User: The target is dihydroneopterin aldolase from Campylobacter.

Target sequence: MQEFKLKIKDLEFETIIGILDFEREKKQRIVLNAEFLYEFSEEILDYRLLREFLLQAFDKNFDTLENALVYFQEHIPKNFKNITYFHIELSKTQIFKDCLVSVSLEYKR

Starting minibinder: GQEEYEKLSDEELEKEMRKKFKKRMKKLLKRGFTEKEVFFLIKHLGVNLFGDSKRVKRLTKKVAKKLYKEVKKELAQ

Predicted complex (target, then binder):
Amino acid sequence: MQEFKLKIKDLEFETIIGILDFEREKKQRIVLNAEFLYEFSEEILDYRLLREFLLQAFDKNFDTLENALVYFQEHIPKNFKNITYFHIELSKTQIFKDCLVSVSLEYKR
Amino acid sequence: GQEEYEKLSDEELEKEMRKKFKKRMKKLLKRGFTEKEVFFLIKHLGVNLFGDSKRVKRLTKKVAKKLYKEVKKELAQ
């Protein structure tokens, strides 16, 4: 079975996330970077659906980046059965002037 | 959180679902997603916002079907 890699680069959105008081009060910009390995079969991996799936997850205000990543670890395989691997990185772009803070998670079937 | 929705009657929960789903459904349809794709995404949205339960899955499907007819009519006008 042939495997392919789909990358979603620099997906930007705003959401309430983080445990600090100001983070609970105001949306902050998050950048999502992801790559997915999937088995080529009769169904391709639809990047339009995957992108929307990732974005709409943040309609829920997660407490932490880790909670959001754990949510993806649980729910992506349930909804996209041909995915065999993914790596997702979530970055807070506005917490510091001089760096980005990122947390990532790797899933392997 | 999701625990507060467990205490609502089905009718009350359906009203909350309508609030969250309608705007999203309009956006998806305007972007050219098909009926099947919209229901796929709304199904996941329901579980994400209201909980991963048989009750939530059942009510999400009911609300989404009704909203789809309404939103399609509104967008056609």
């Amino acid at each position: 079975m042939q495997e392919f890699k789909l990358k979603i680069k620099d997906l930007e959105f705003e959401t309430i996330i983080g445990i600090l008081d100001f983070e609970r009060e105001k949306k902050q910009r998050i950048v999502l970077n992801a790559e997915f390995l999937y088995e080529f079969s009769e169904e391709i991996l639809d990047y339009r659906l995957l992108r929307e799936f990732l974005l709409q997850a943040f309609d829920k205000n997660f407490d932490t980046l880790e909670n959001a990543l754990v949510y993806f670890q649980e729910h992506i395989p349930k909804n996209f059965k041909n995915i065999t691997y993914f790596h997702i990185e979530l970055s807070k772009t506005q917490i510091f002037k001089d760096c980005l803070v990122s947390v990532s998670l790797e899933y392997k079937r | 959180g999701q625990e507060e929705y467990e205490k609502l009657s089905d009718e009350e929960l359906e009203k909350e679902m309508r609030k969250k789903f309608k705007k999203r459904m309009k956006k998806l349809l305007k972007r050219g997603f098909t009926e099947k794709e919209v229901f796929f995404l709304i199904k996941h949205l329901g579980v994400n916002l209201f909980g991963d339960s048989k009750r939530v899955k059942r009510l999400t499907k009911k609300v989404a079907k009704k909203l789809y007819k309404e939103v399609k009519k509104e967008l056609a006008q």

Advisor: All structures and outcomes here are computed predictions, not measurements, and real binding may differ.

User: Is binding to the target preserved in the binder's p.Phe40Tyr + p.Asp52Asn variant?

Advisor: No, it's predicted to be greatly reduced. Binder Phe40, in helix 3, rests against target Leu49, Phe53, Asn79 and Phe80, while the binder's loop residue Asp52 forms a salt bridge with target Lys78. The variant cannot be placed reliably. Burying a hydroxyl or losing the charge could be responsible. The starting sequence remains the working design.

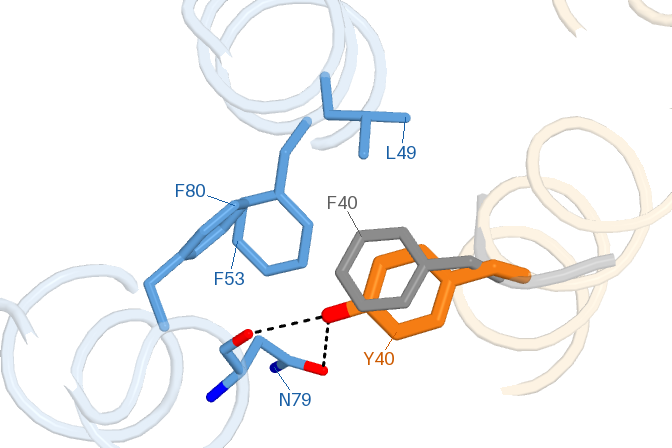
Binder p.Phe40Tyr, with the old side chain gray, the new one orange, and target Leu49, Phe53, Asn79 and Phe80 blue. Each close-up shows one of several predicted models, with close polar atoms joined by dashes; some don't hold up in repeat predictions, and the text doesn't count them.

User: Does binding survive p.Glu37Lys + p.Leu41Ala intact?

Advisor: No, predicted binding weakens sharply, with no dependable bound arrangement. In helix 3, binder Glu37 pairs with target Arg48, and binder Leu41 lies against target Leu49, Glu52 and Phe53. Lysine may repel the arginine and alanine may leave a cavity, but this trial cannot separate the two.

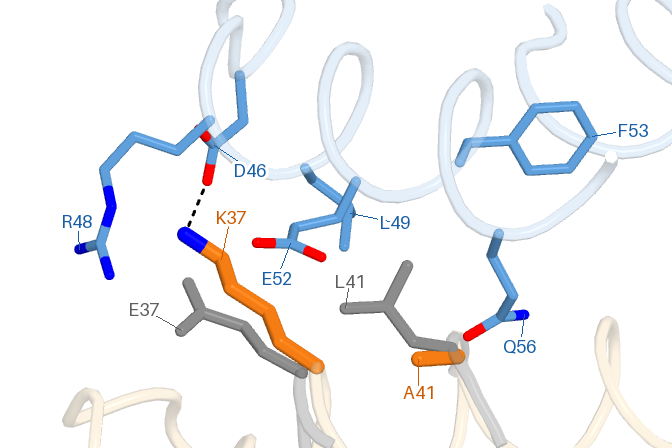
Binder p.Glu37Lys + p.Leu41Ala with target Asp46, Arg48, Leu49 and Phe53.

User: How would you characterise the impact of p.Phe40Asn on the bound state?

Advisor: The modelled bound state is destabilised. Asparagine keeps none of the ring's contacts, and binder Leu41 loses target Phe53. Binder His44 also trades target Tyr71 for Asn79. A small polar side chain probably leaves this largely hydrophobic patch uncovered.

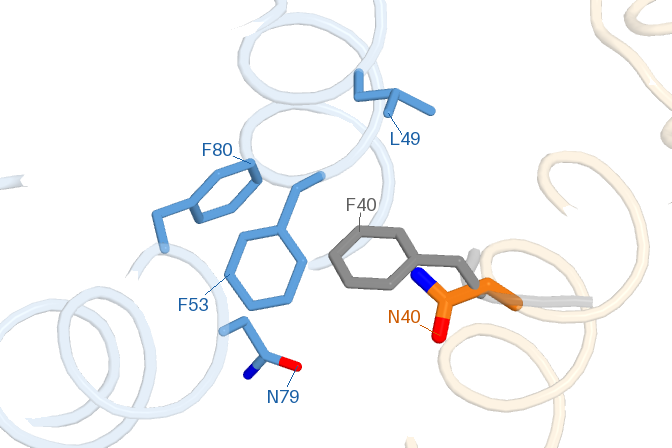
Binder p.Phe40Asn with target Leu49, Phe53, Asn79 and Phe80.

User: Is binding preserved in the p.Asn48Met variant?

Advisor: Yes, it's essentially preserved in the prediction. Binder Asn48, in helix 3, hydrogen-bonds to target Tyr71 and the Ala57 backbone. Methionine instead lies against target Gln56, Ala57, Lys60 and Tyr71, so packing may compensate for the lost bonds. The mutation is not kept.

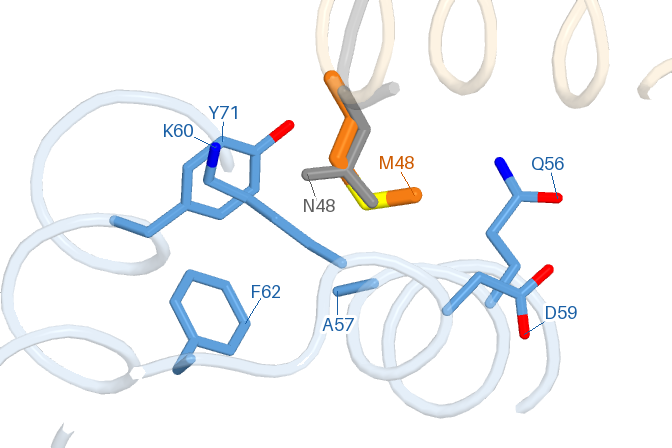
Binder p.Asn48Met with target Gln56, Ala57, Lys60 and Tyr71.

User: Does binding survive p.Arg31Lys + p.Asp52Glu intact?

Advisor: Yes, and it's predicted to improve. Binder Lys31, in helix 2, retains arginine's salt bridge to target Glu52. The binder's own Glu52 still pairs with target Lys78 and adds a hydrogen bond to His75, plausibly through its longer reach. Either mutation could contribute, and both enter the working design.

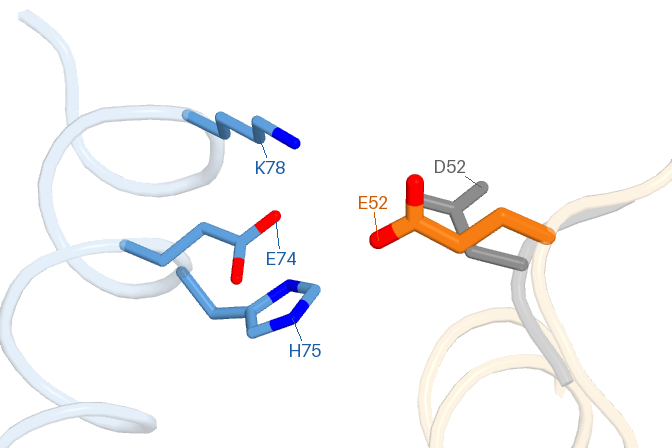
Binder p.Asp52Glu with target Glu74, His75 and Lys78.

User: How would you characterise the impact of p.His44Asn on the bound state?

Advisor: It's predicted to be stabilised. Binder His44, in helix 3, contacts target Phe53, Tyr71 and His75. Asparagine keeps only Phe53 of these and hydrogen-bonds to target Asn79. The smaller amide may fit this partly polar spot more comfortably. It joins the working design.

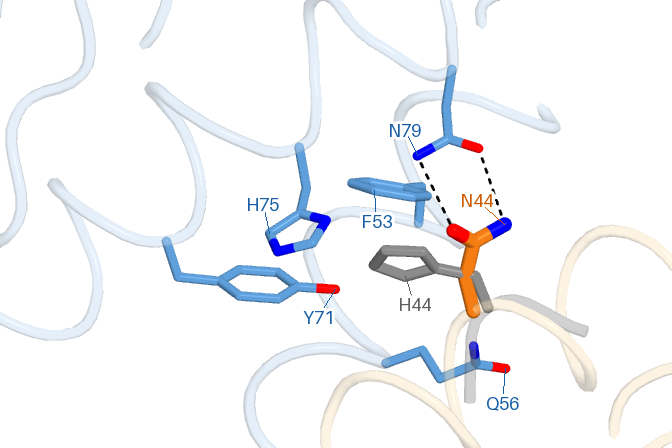
Binder p.His44Asn with target Phe53, Tyr71, His75 and Asn79.

User: Is binding preserved in the p.Phe33Glu variant?

Advisor: No, it's expected to fall steeply. Binder Phe33, in the loop between helices 2 and 3, covers target Arg48, Leu49 and Glu52. With glutamate, no convincing complex emerges, probably because a broad nonpolar surface gives way to a negative charge near target Glu52.

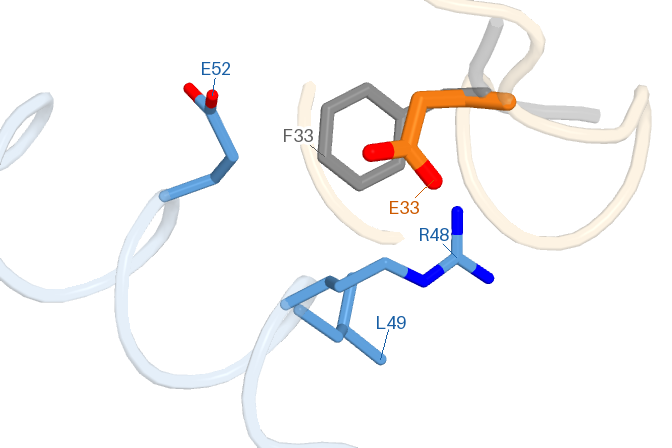
Binder p.Phe33Glu with target Arg48, Leu49 and Glu52.

User: Does binding survive p.Leu28Arg intact?

Advisor: Yes, predicted binding is about the same. Binder Leu28, in helix 2, touches target Glu52. Arginine makes a salt bridge there and a hydrogen bond to target Gln56, but binder Arg24 loses contact with both. One arginine seems merely to replace another, and the working design is unchanged.

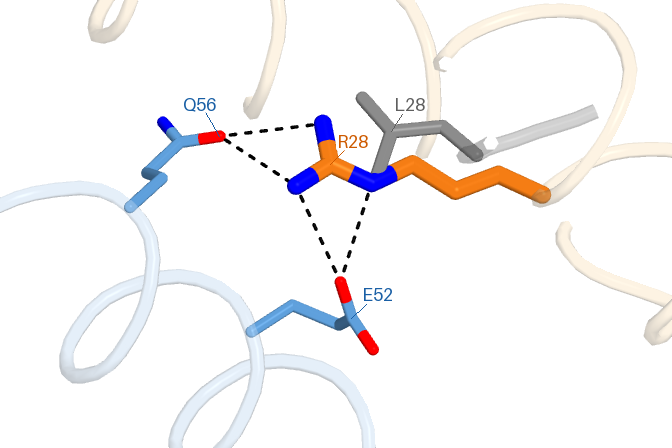
Binder p.Leu28Arg with target Glu52 and Gln56.

User: What is the impact of p.Arg24Lys + p.Glu52Pro on the bound state?

Advisor: The modelled bound state is strongly destabilised. At binder position 24, in helix 2, lysine keeps the salt bridge to target Glu52 but loses Asp59 and Gln56. Proline gives up target His75 and Lys78 and may distort the binder's loop. Each mutation's share is unresolved.

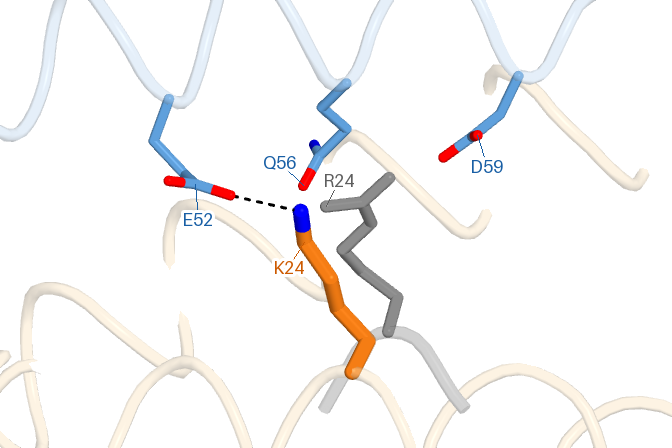
Binder p.Arg24Lys with target Glu52, Gln56 and Asp59.

User: Is binding preserved in the p.Leu41Asp variant?

Advisor: No, it's predicted to be much weaker, and the binder's placement becomes uncertain. Binder Leu41 sits against target Leu49, Glu52 and Phe53. Aspartate would presumably bury a charge among hydrophobic groups, next to another acid.

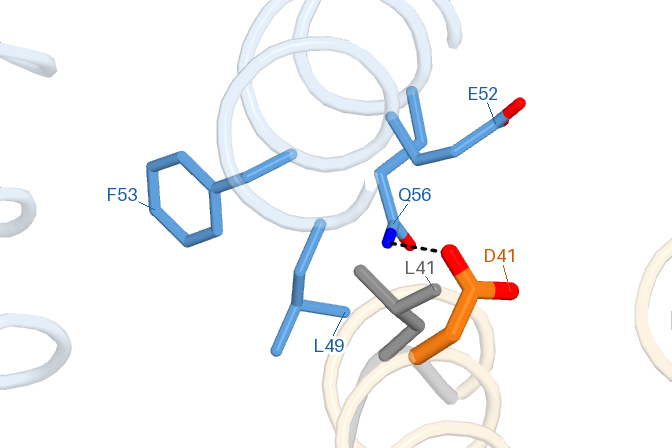
Binder p.Leu41Asp with target Leu49, Glu52, Phe53 and Gln56.

User: Does binding survive p.Lys31Ile + p.Asn48Asp intact?

Advisor: No, computed binding weakens greatly. Isoleucine forfeits the salt bridge to target Glu52. Binder Asp48 gains a hydrogen bond to target Tyr71 but loses the one to the Ala57 backbone, perhaps because it lacks asparagine's donor group. Either loss could matter.

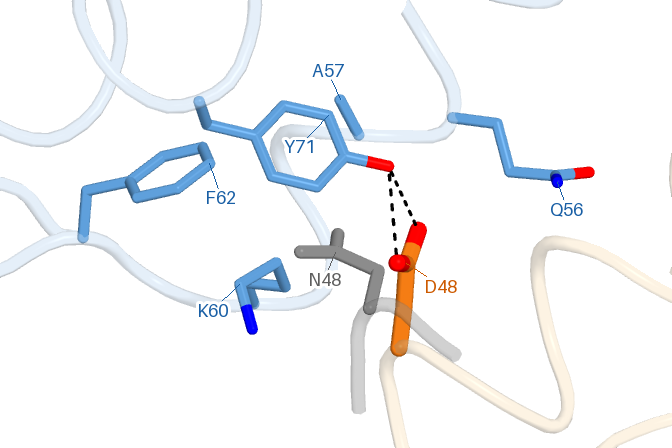
Binder p.Asn48Asp with target Ala57, Lys60 and Tyr71.

User: How would you characterise the impact of p.Phe40Ile on the bound state?

Advisor: It's destabilised in the prediction. Isoleucine only grazes target Leu49 and Asn79 and loses Phe80. Hydrophobicity alone seems insufficient without the ring's reach and flat shape.

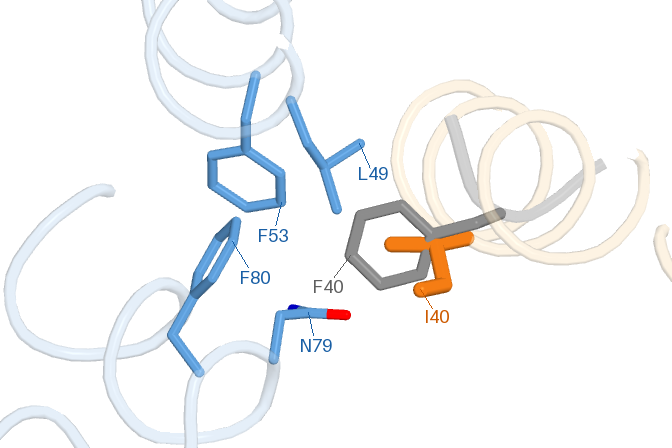
Binder p.Phe40Ile with target Leu49, Phe53, Asn79 and Phe80.

User: Is binding preserved in the p.Phe33Tyr + p.Leu49Thr variant?

Advisor: No, a large reduction is predicted. Binder Tyr33 adds hydrogen bonds to target Glu52 and the Arg48 backbone but loses target Leu49. In helix 3, threonine drops the contact that the binder's own Leu49 makes with target Lys60. Lost packing at either site may outweigh the new bonds.

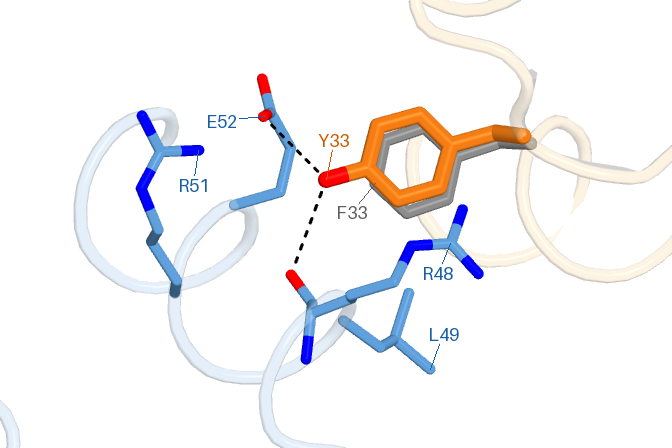
Binder p.Phe33Tyr with target Arg48, Leu49, Arg51 and Glu52.

User: Does binding survive p.Lys31Glu + p.Phe40Trp intact?

Advisor: No, it's expected to weaken. Binder Glu31 puts a like charge beside target Glu52, which picks up binder Lys27 instead. Tryptophan keeps phenylalanine's partners and adds target Phe53, but binder Leu41 loses that residue and binder Glu52 loses target Lys78. Repulsion and crowding are both plausible causes.

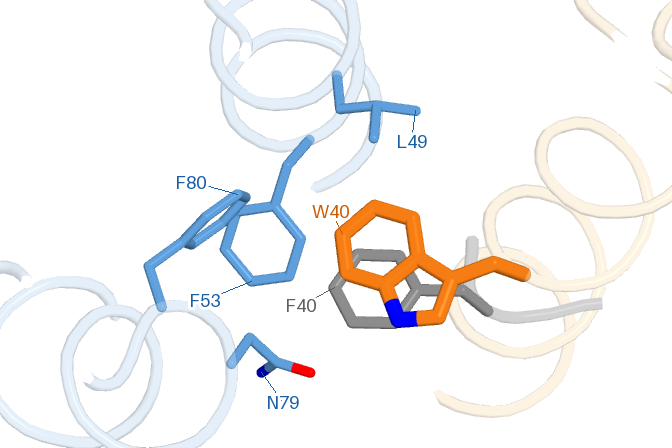
Binder p.Phe40Trp with target Leu49, Phe53, Asn79 and Phe80.

User: What is the impact of p.Phe33Leu on the bound state?

Advisor: The computed bound state is severely destabilised. Leucine loses target Leu49 and scarcely reaches Arg48 and Glu52. Since it is still nonpolar, this suggests that the site depends on the ring's size and shape.

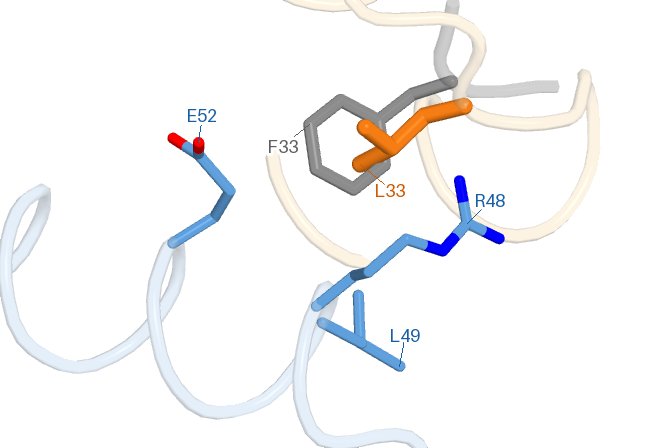
Binder p.Phe33Leu with target Arg48, Leu49 and Glu52.

User: Is binding preserved in the binder's p.Glu52Val variant?

Advisor: No, it's predicted to be reduced. Valine loses the hydrogen bond to target His75 and the salt bridge to Lys78, and finds no lasting partner. Those interactions apparently outweigh any repulsion between glutamate and target Glu74.

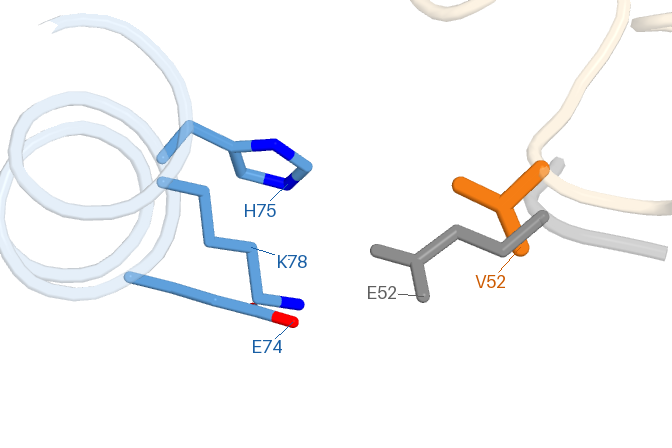
Binder p.Glu52Val with target Glu74, His75 and Lys78.

User: Does binding survive p.Glu37Gln intact?

Advisor: Yes, and modelled binding improves. Binder Glu37 pairs with target Arg48 but also sits near the acidic Asp46. Glutamine gives up the salt bridge, hydrogen-bonds to target Asp46 and stays against Leu49. Binder Lys31 also gains a backbone hydrogen bond with target Arg48. Relieving the repulsion probably repays the lost pairing, and the working design takes on Gln37.

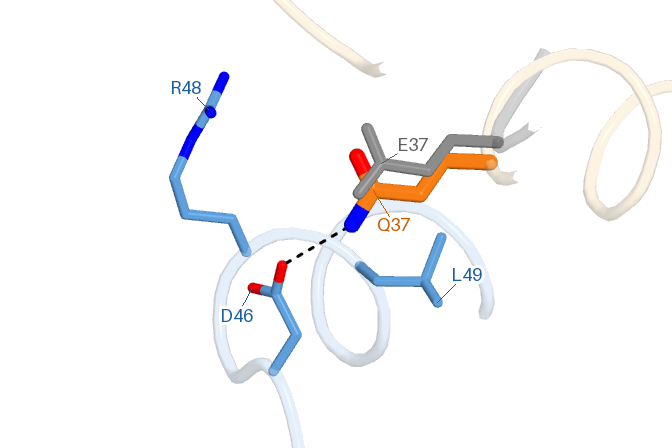
Binder p.Glu37Gln with target Asp46, Arg48 and Leu49.

User: How would you characterise the impact of p.Phe33Tyr + p.Glu52Lys on the bound state?

Advisor: It's predicted to be greatly destabilised. Tyrosine again bonds to the target's Arg48 backbone and loses Leu49. Binder Lys52 pairs with target Glu74, but loses His75 and lies near the positive Lys78. Either mutation could account for the decline.

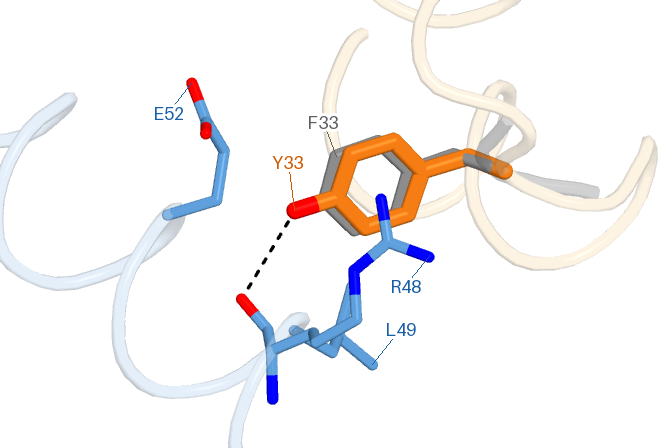
Binder p.Phe33Tyr with target Arg48, Leu49 and Glu52.

User: Is binding preserved in the p.Lys31Arg + p.Gln37Glu variant?

Advisor: No, predicted binding drops sharply. Both mutations restore starting residues. Binder Arg31 keeps the salt bridge to target Glu52 but loses the backbone hydrogen bond with Arg48. Binder Glu37 regains its pairing with target Arg48, along with the like charge beside Asp46. The drop exceeds the gain from p.Glu37Gln alone, hinting that lysine at binder position 31 also matters.

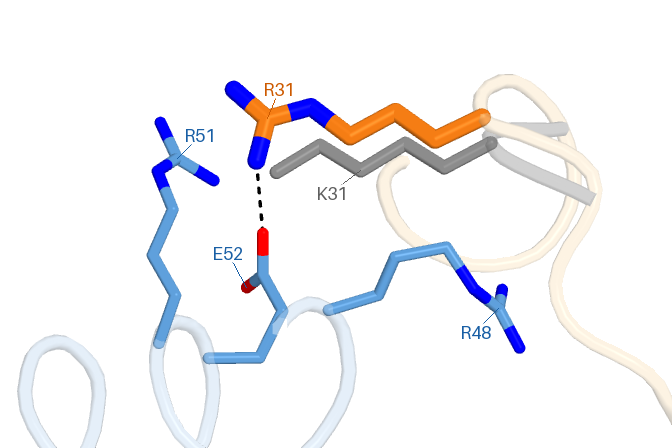
Binder p.Lys31Arg with target Arg48, Arg51 and Glu52.

User: Which design comes out best overall?

Advisor: The working design carrying p.Arg31Lys + p.Glu37Gln + p.His44Asn + p.Asp52Glu. It is predicted to bind far better than the start, with a confidently modelled interface.

Final sequence: GQEEYEKLSDEELEKEMRKKFKKRMKKLLKKGFTEKQVFFLIKNLGVNLFGESKRVKRLTKKVAKKLYKEVKKELAQ

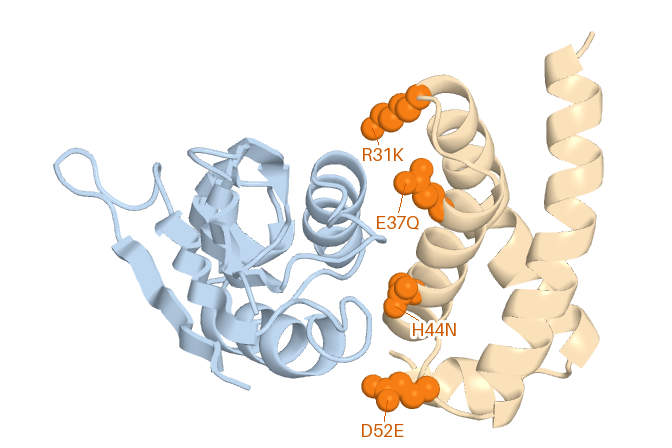
The final complex, with the target pale blue, the binder pale orange and the side chains that differ from the start as orange spheres.

User: What does this target want from a binder?

Advisor: The predictions favor a hydrophobic centre of binder Phe33, Phe40 and Leu41, together covering target Leu49, Phe53 and Phe80. Phenylalanine fares better than the aliphatic replacements tried at 33 and 40. Tyrosine and tryptophan appear only in unfavorable pairs of mutations, so their individual effects are uncertain.

Around that centre, they favor neutral amides: binder Gln37 facing target Asp46, and binder Asn44 facing target Asn79. Complementary charges line the edges, with binder Arg24 at target Asp59, binder Lys31 at target Glu52, and binder Glu52 at target His75 and Lys78, though only the last is tested alone. Binder position 28 tolerates arginine, and 48 tolerates methionine.

The changes to avoid, on these predictions, are acids at binder positions 33 and 41, smaller side chains in the centre, and loss of the acid at binder position 52. An added salt bridge or hydrogen bond need not help, particularly if it displaces an existing contact or brings like charges together.